The target is a cyclin N-terminal domain-containing protein from Rhizopus.

Target sequence: MPLISWSKDTLHSHQMSLLIQRSVKMIESLWLPYTTTTKIISTSSYIHELLKRSKTTCSVFQLALYYLFHNRKRIQQAVKTTMNPYIKCGRRMFLASLMIASKYLNDKTFKNKVWAEITLLKVQEINQIETCFLKLINYDIYVNPIIFEKWSQLLCGQPTVHCFPIIGIKRSSVQEHHPTKKLRPVQLNP

Starting binder: NEEEIEDIADGIFEFMDQGQMPSLKQMKDMVEIEFGPEITEKEIVRYLIRALKLLIKKLKKLIKKTKNPKKRKKYIRMLKHAKKMLKKAKKEA

Predicted starting complex, target first:
């Protein structure tokens, strides 16, 4: 880490690090045990790289985690009983949650082909995991803004000062989120 | 109702297991998140008391079963915090 850039952003950097740490714990807890798949990178590295490539905002990340938390009993039961390999994969289900949260909060969003490019997955697989996760959460994508504010505060451990994402307040988005750079060779293998 | 109370107790447990000791306000927020925004302050306190009693019962059982001294010390700290919060919640009732 460069030494020269962190003094001004220390609080924000701490909040993001805490969110990633909590997301790792949540995903690994809900999807225990991780089975036979070879994991080239850690869950923490996967989440960090995914958030970076998708240019995910703090609000979208927090909502994606809310979908996992709110439906945790359904997810835990489904993971134990399902024959569906997508449901058994926490990385794929987190990706789906992130996609759905992005589409809920943003006026202009990535099409699924763009998500496929970001993740190095086939578009068909992206479509399948999205549908799979929607069914898993019973299509319950709405969250009350008061509840989301309390959720955001719980996740960050701080009352209000640098926690902003308020569900239901749409930012003006005149530009589409479109990856203009060549995809990196590092494979996100969910 | 009983499933939701258990869910709240489990949520508080997981929060503490991750190394955080939630404040009374944070625990009330967890109740409101579980039941939705229409829940009243009186109901929040009542449900939190029930969840904390359940959590304390589960922690006492877990402490008796846990052989690892490090884990047992952790659970004892969690139990002390849950008892403190139960006392505070009862004062608000």
């Amino acid at each position: 880490m460069p030494l020269i850039s962190w003094s001004k952003d220390t609080l924000h950097s701490h909040q993001m690090s805490l969110l990633i740490q909590r997301s790792v714990k949540m995903i690994e807890s809900l999807w225990l045990p991780y089975t036979t798949t070879t994991k080239i990178i850690s869950t923490s590295s996967y989440i960090h790289e995914l958030l970076k490539r998708s240019k995910t905002t703090c609000s979208v990340f927090q909502l994606a985690l809310y979908y996992l938390f709110h439906n945790r009993k359904r997810i835990q039961q489904a993971v134990k009983t399902t024959m569906n390999p997508y449901i058994k994969c926490g990385r794929r289900m987190f990706l789906a949650s992130l996609m759905i949260a992005s589409k809920y909060l943003n006026d202009k969003t990535f099409k699924n082909k763009v998500w496929a490019e970001i993740t190095l997955l086939k578009v068909q697989e992206i479509n399948q995991i999205e549908t799979c996760f929607l069914k898993l959460i019973n299509y319950d994508i709405y969250v009350n803004p008061i509840i989301f504010e309390k959720w955001s505060q719980l996740l960050c451990g701080q009352p209000t000062v640098h926690c902003f994402p308020i569900i239901g307040i749409k930012r003006s988005s005149v530009q589409e989120h479109h990856p203009t750079k060549k995809l990196r060779p590092v494979q996100l293998n969910p | 109702n009983e499933e939701e109370i258990e869910d709240i107790a489990d949520g508080i447990f997981e929060f503490m297991d991750q190394g955080q000791m939630p404040s009374l306000k944070q625990m009330k927020d967890m109740v409101e998140i579980e039941f939705g925004p229409e829940i009243t302050e009186k109901e929040i306190v009542r449900y939190l008391i029930r969840a904390l009693k359940l959590l304390i019962k589960k922690l006492k059982k877990l402490i008796k079963k846990t052989k690892n001294p490090k884990k047992r010390k952790k659970y004892i700290r969690m139990l002390k915090h849950a008892k403190k919060m139960l006392k505070k919640a009862k004062k608000e009732a």

All structures and binding outcomes here are computational estimates, and none has been measured.

## Variant 1

Problem: What happens when the binder changes F to I at position 15, M to R at 30, I to L at 33 and E to Q at 34?

Solution: The modelled interface deteriorates sharply, and no reliable pose emerges. In the parent sequence, these positions touch target R22, L154, the F69/I147/K150/W151 patch and R72, respectively. No single substitution can be blamed.

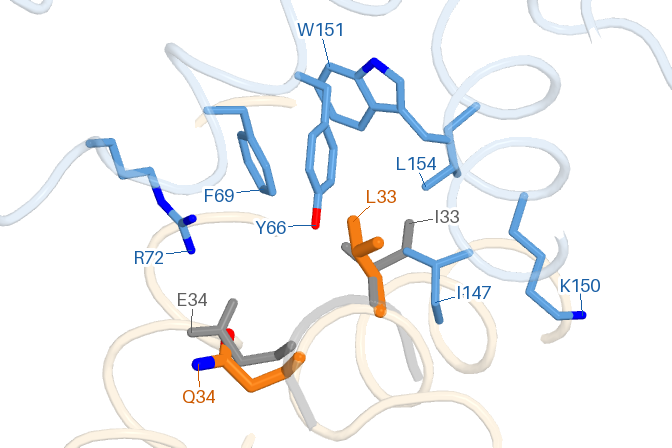
I to L at 33 and E to Q at 34, overlaid on the parent pose near target F69, R72 and W151, with old side chains gray, new ones orange and target residues blue. Dashes in these pictures mark polar contacts in a single prediction; the description keeps to bonds found in a majority of the models.

## Variant 2

Problem: How does D to Q at position 29, in the binder's second helix, fare?

Solution: It comes out far behind in the prediction. Packing and a salt bridge with target K150 give way to a hydrogen bond with target Q153, apparently poor compensation.

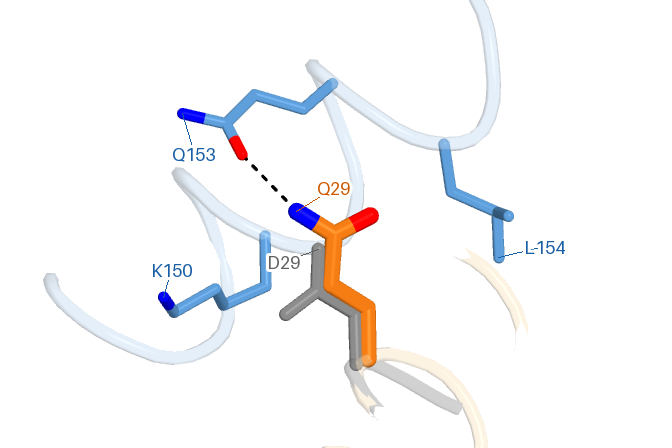
D to Q at 29, beside target K150, Q153 and L154.

## Variant 3

Problem: What follows from F to R at position 15, M to Q at 30 and E to I at 34?

Solution: The combination is predicted to be very harmful, leaving no trustworthy pose. It removes two hydrophobic side chains and the charge paired with target R72, and any of these losses could matter.

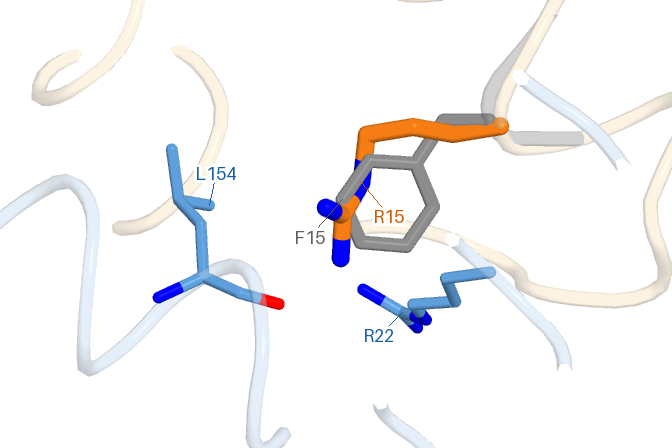
F to R at 15, overlaid on the parent pose near target R22 and L154.

## Variant 4

Problem: What does E to P at position 32 do?

Solution: The modelled interface deteriorates. Proline still packs against target K150, but the salt bridge disappears and the binder shifts. Proline may also distort the second helix.

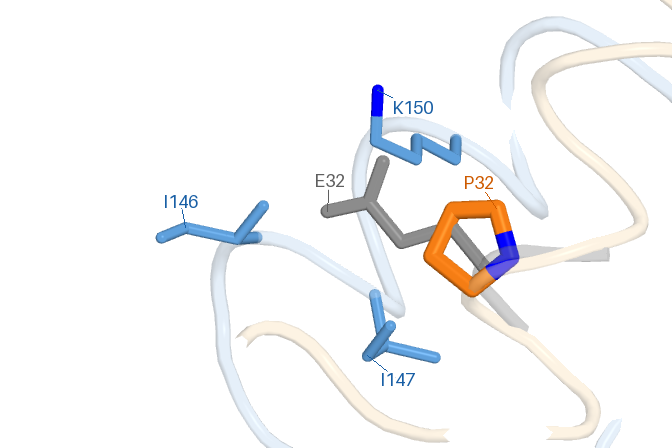
E to P at 32, near target I146, I147 and K150.

## Variant 5

Problem: How does the prediction respond to I to D at position 33?

Solution: The variant falls far behind, with no dependable pose. Isoleucine nestles among target F69, I147, K150 and W151, and burying a charge in this largely hydrophobic patch is probably costly.

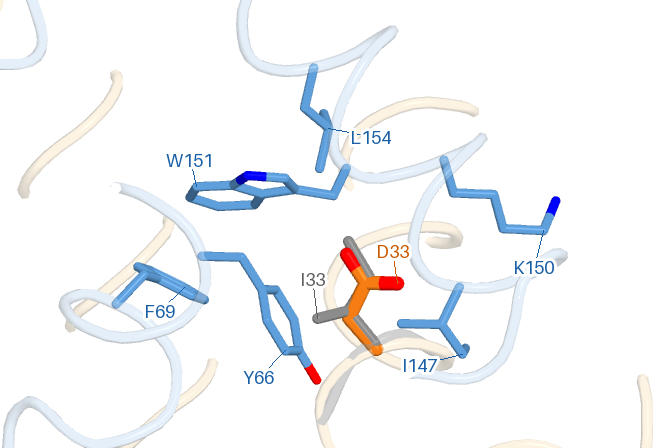
I to D at 33, overlaid on the parent pose near target F69, I147, K150 and W151.

## Variant 6

Problem: What is the effect of Q to F at position 26, in the second helix?

Solution: It is predicted to be harmful. Both side chains rest against target L154, so the contacts do not explain the decline.

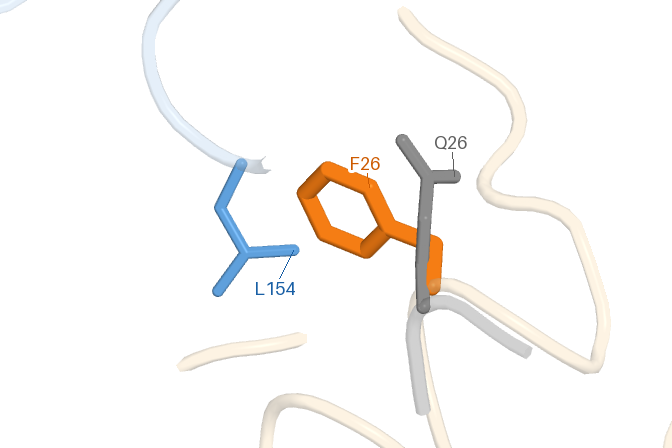
Q to F at 26, beside target L154.

## Variant 7

Problem: How do Q to M at position 26, I to W at 33 and G to L at 36 fare together?

Solution: They come out far behind in the prediction, without a credible pose. The binder's loop residue G36 only grazes target I147, which I33 also contacts. Enlarging both may crowd that area.

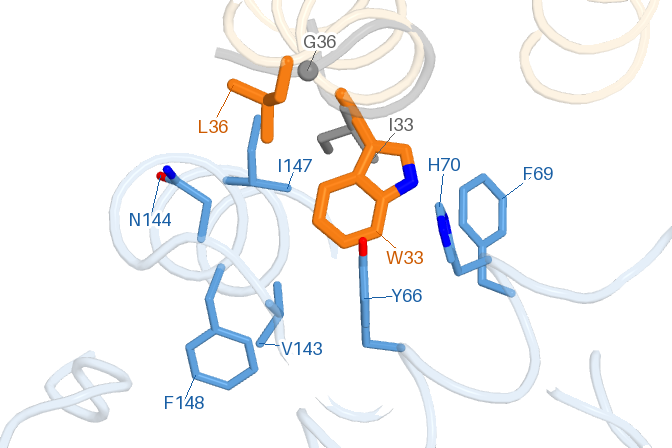
I to W at 33 and G to L at 36, overlaid on the parent pose near target F69, N144 and I147.

## Variant 8

Problem: What happens with E to Y at position 34?

Solution: The modelled interface deteriorates. The salt bridge to target R72 is lost, the binder shifts, and tyrosine merely brushes target F69 and K73. An acid seems better suited here.

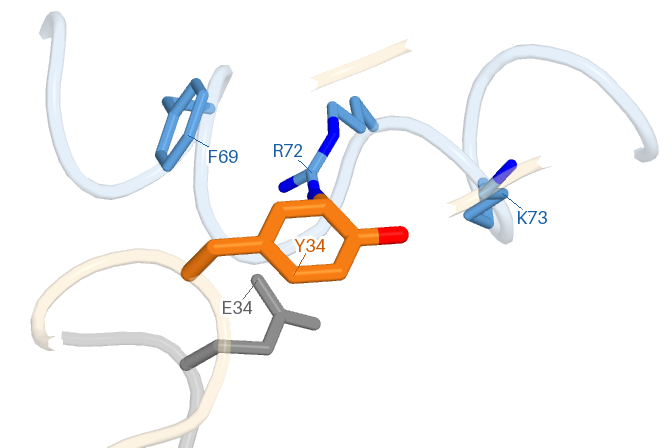
E to Y at 34, near target F69, R72 and K73.

## Variant 9

Problem: What comes of Q to M at position 26, E to M at 32, I to W at 33 and P to Q at 37?

Solution: The set is predicted to be very harmful, and no convincing pose forms. Possible causes include tryptophan's bulk, losing the salt bridge to target K150, and replacing the proline that lies against target N144 and I147.

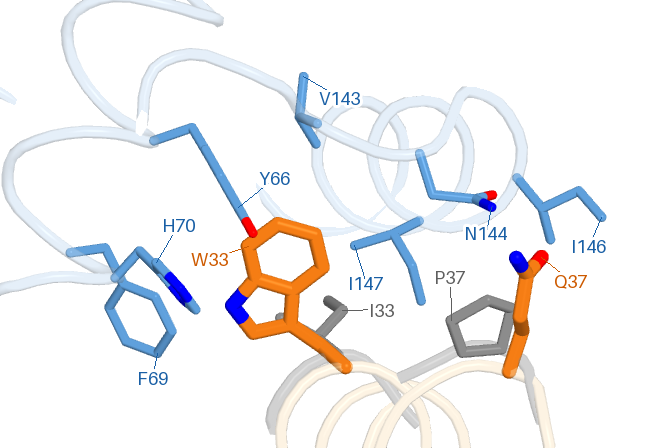
I to W at 33 and P to Q at 37, overlaid on the parent pose near target F69, N144 and I147.

## Variant 10

Problem: What about Q to A at position 18, Q to E at 20, D to E at 29 and M to L at 30?

Solution: The modelled interface deteriorates greatly. In a shifted pose, binder A18 still touches target K25 and E20 gains a salt bridge to target R22. However, binder E29 loses the bridge to target K150, and position 30 trades target L154 for F69. These losses may outweigh the gain.

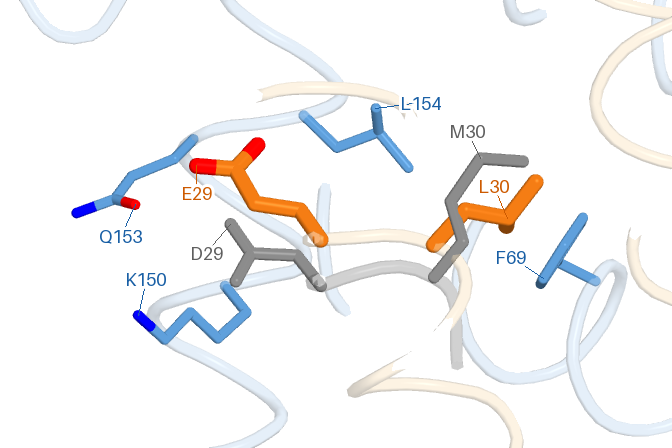
D to E at 29 and M to L at 30, near target F69, K150 and L154.

## Variant 11

Problem: How does the binder fare with Q to E at position 18, Q to N at 26, D to N at 29 and I to H at 33?

Solution: It lands far behind in the prediction, with no reliable pose. A polar histidine in the hydrophobic patch and the lost charge pairing with target K150 are both plausible causes.

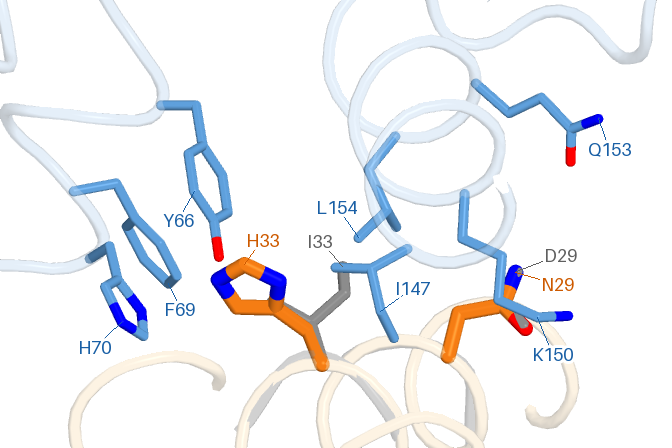
I to H at 33 and D to N at 29, overlaid on the parent pose near target F69, I147 and K150.

## Variant 12

Problem: What results from E to F at position 14, F to L at 15 and Q to N at 18, all in the first helix?

Solution: The modelled interface improves, and this becomes the parent sequence. Position 14, previously without a steady contact, now packs against target M26, S29, L30, F69 and R72. As the pose shifts, position 15 moves from target R22 to F69 and L154, while N18 stays on target K25. Added hydrophobic burial probably helps, though no substitution is tested alone.

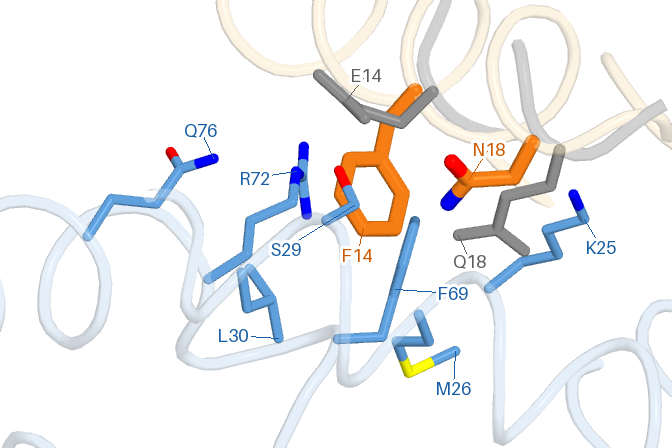
E to F at 14 and Q to N at 18, with the old binder overlaid on the new pose near target K25, M26, L30 and F69.

## Variant 13

Problem: What is the effect of G to D at position 11, N to D at 18, D to E at 29 and E to S at 32?

Solution: It is predicted to be very harmful. Binder D11 and D18 form salt bridges with target R72 and K25, but both bridges to target K150 vanish. The pose shifts and binder F14 loses target M26 and S29, which may add to the cost.

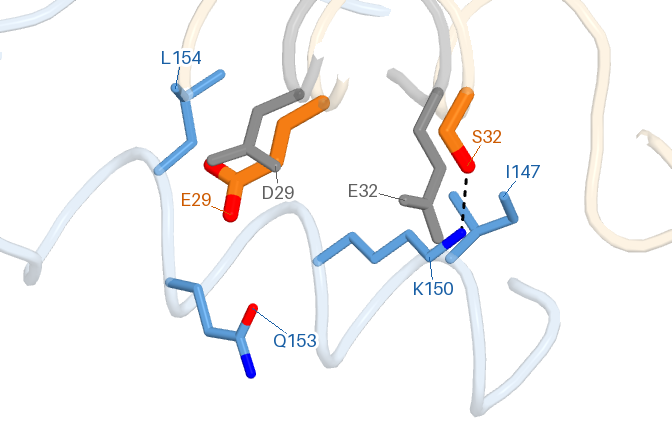
E to S at 32 and D to E at 29, with the old binder overlaid on the new pose near target K150 and L154.

## Variant 14

Problem: How do D to Q at position 7, K to E at 25, I to T at 33 and E to D at 38 fare?

Solution: They come out far behind in the prediction, with no credible pose. The parent's D7 pairs with target K73, its K25 hydrogen-bonds to target Q153, and its E38 has no steady partner. Losing those bonds or making position 33 more polar could be responsible.

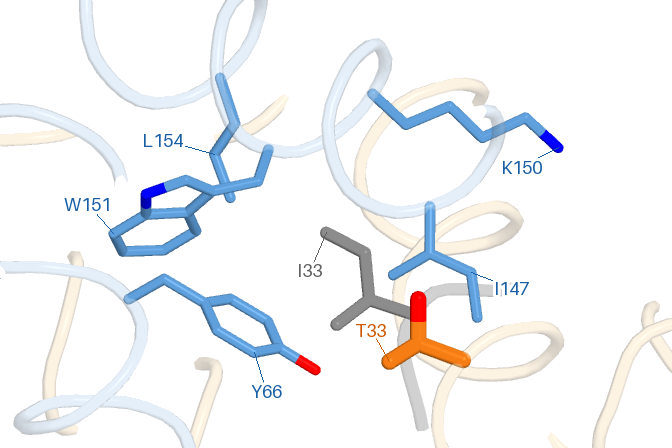
I to T at 33, near target I147, K150 and W151.

## Variant 15

Problem: What does D to L at position 29 do?

Solution: It is predicted to be helpful and is carried into the parent sequence. Leucine gives up the salt bridge but packs against target K150, Q153 and L154. Elsewhere, binder N18 and Q20 gain hydrogen bonds to target S29 and R22, while L15 and Q20 lose target L154. Nonpolar packing seems to repay the lost charge, as glutamine did not in the earlier parent.

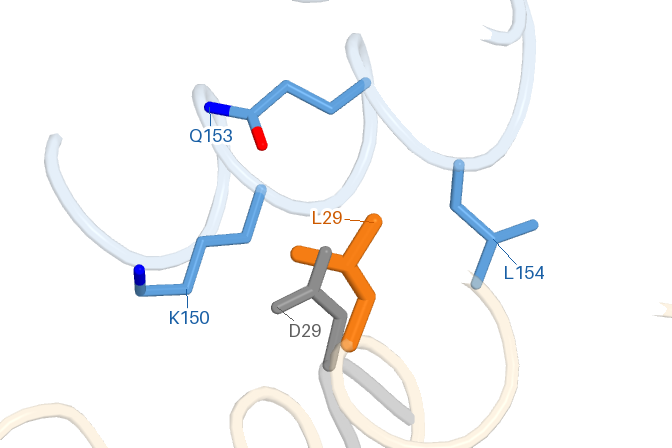
D to L at 29, beside target K150, Q153 and L154.

## Variant 16

Problem: What happens with Q to R at position 20, in the loop after the first helix?

Solution: The modelled interface deteriorates. Glutamine packs against and hydrogen-bonds to target R22, whereas arginine finds no steady contact, perhaps because like charges repel.

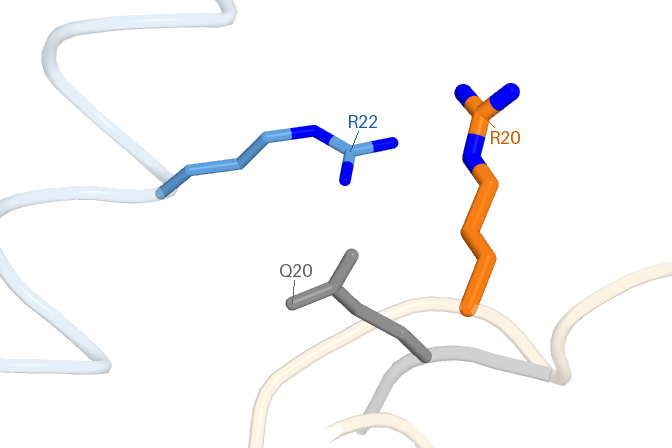
Q to R at 20, near target R22.

## Variant 17

Problem: What follows from Q to M at position 20, P to L at 22, M to A at 30 and A to S at 82?

Solution: The variant comes out ahead in the prediction and is kept. Binder M20 gives up a hydrogen bond but packs against both target R22 and L154. Binder L22 and A30 only skim L154, and S82 has no steady contact. Binder L15 and I33 also gain L154, and E34 pairs with target R72. Fuller packing around L154 may explain the gain, though credit cannot be divided.

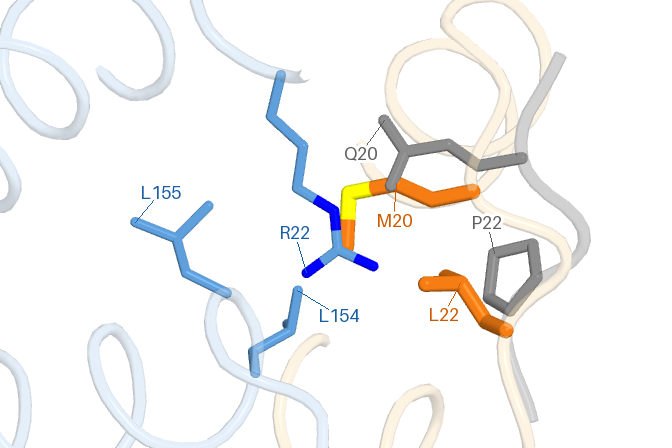
Q to M at 20 and P to L at 22, near target R22, L154 and L155.

## What the predictions favor

The best design combines variants 12, 15 and 17. Its modelled interface is confident and far ahead of the start.

Final binder: NEEEIEDIADGIFFLMDNGMMLSLKQMKLAVEIEFGPEITEKEIVRYLIRALKLLIKKLKKLIKKTKNPKKRKKYIRMLKHSKKMLKKAKKEA

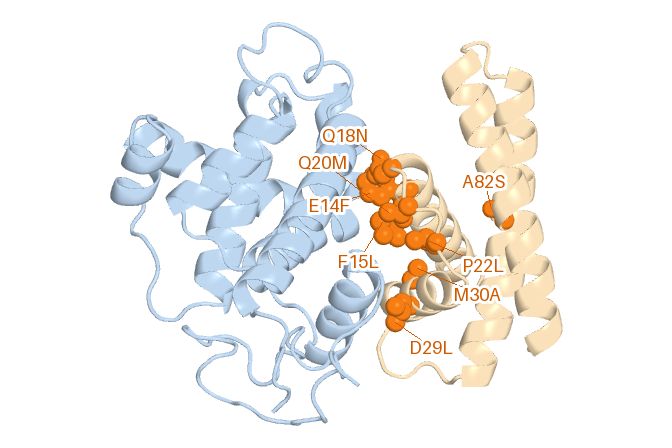
The final complex, with target pale blue, binder pale orange and side chains that differ from the start as orange spheres.

The predictions favor a hydrophobic center. Binder F14 covers target M26, L30 and F69, while binder L15, M20, L29 and I33 surround target L154, with L15 and I33 also reaching W151. Binder P37 rests on target I146 and I147.

Around this center, they favor acids facing the target's basic residues: binder D7 with K73, D10 and E34 with R72, and E32 with K150. The binder's polar N18 and Q26 hydrogen-bond to target S29 and the L154 backbone, respectively.

They argue against aspartate at binder position 33, arginine at 20, phenylalanine at 26, glutamine at 29, proline at 32 and tyrosine at 34. Every replacement of I33 loses a reliable pose, though only aspartate is tested alone, so isoleucine remains the favored choice there.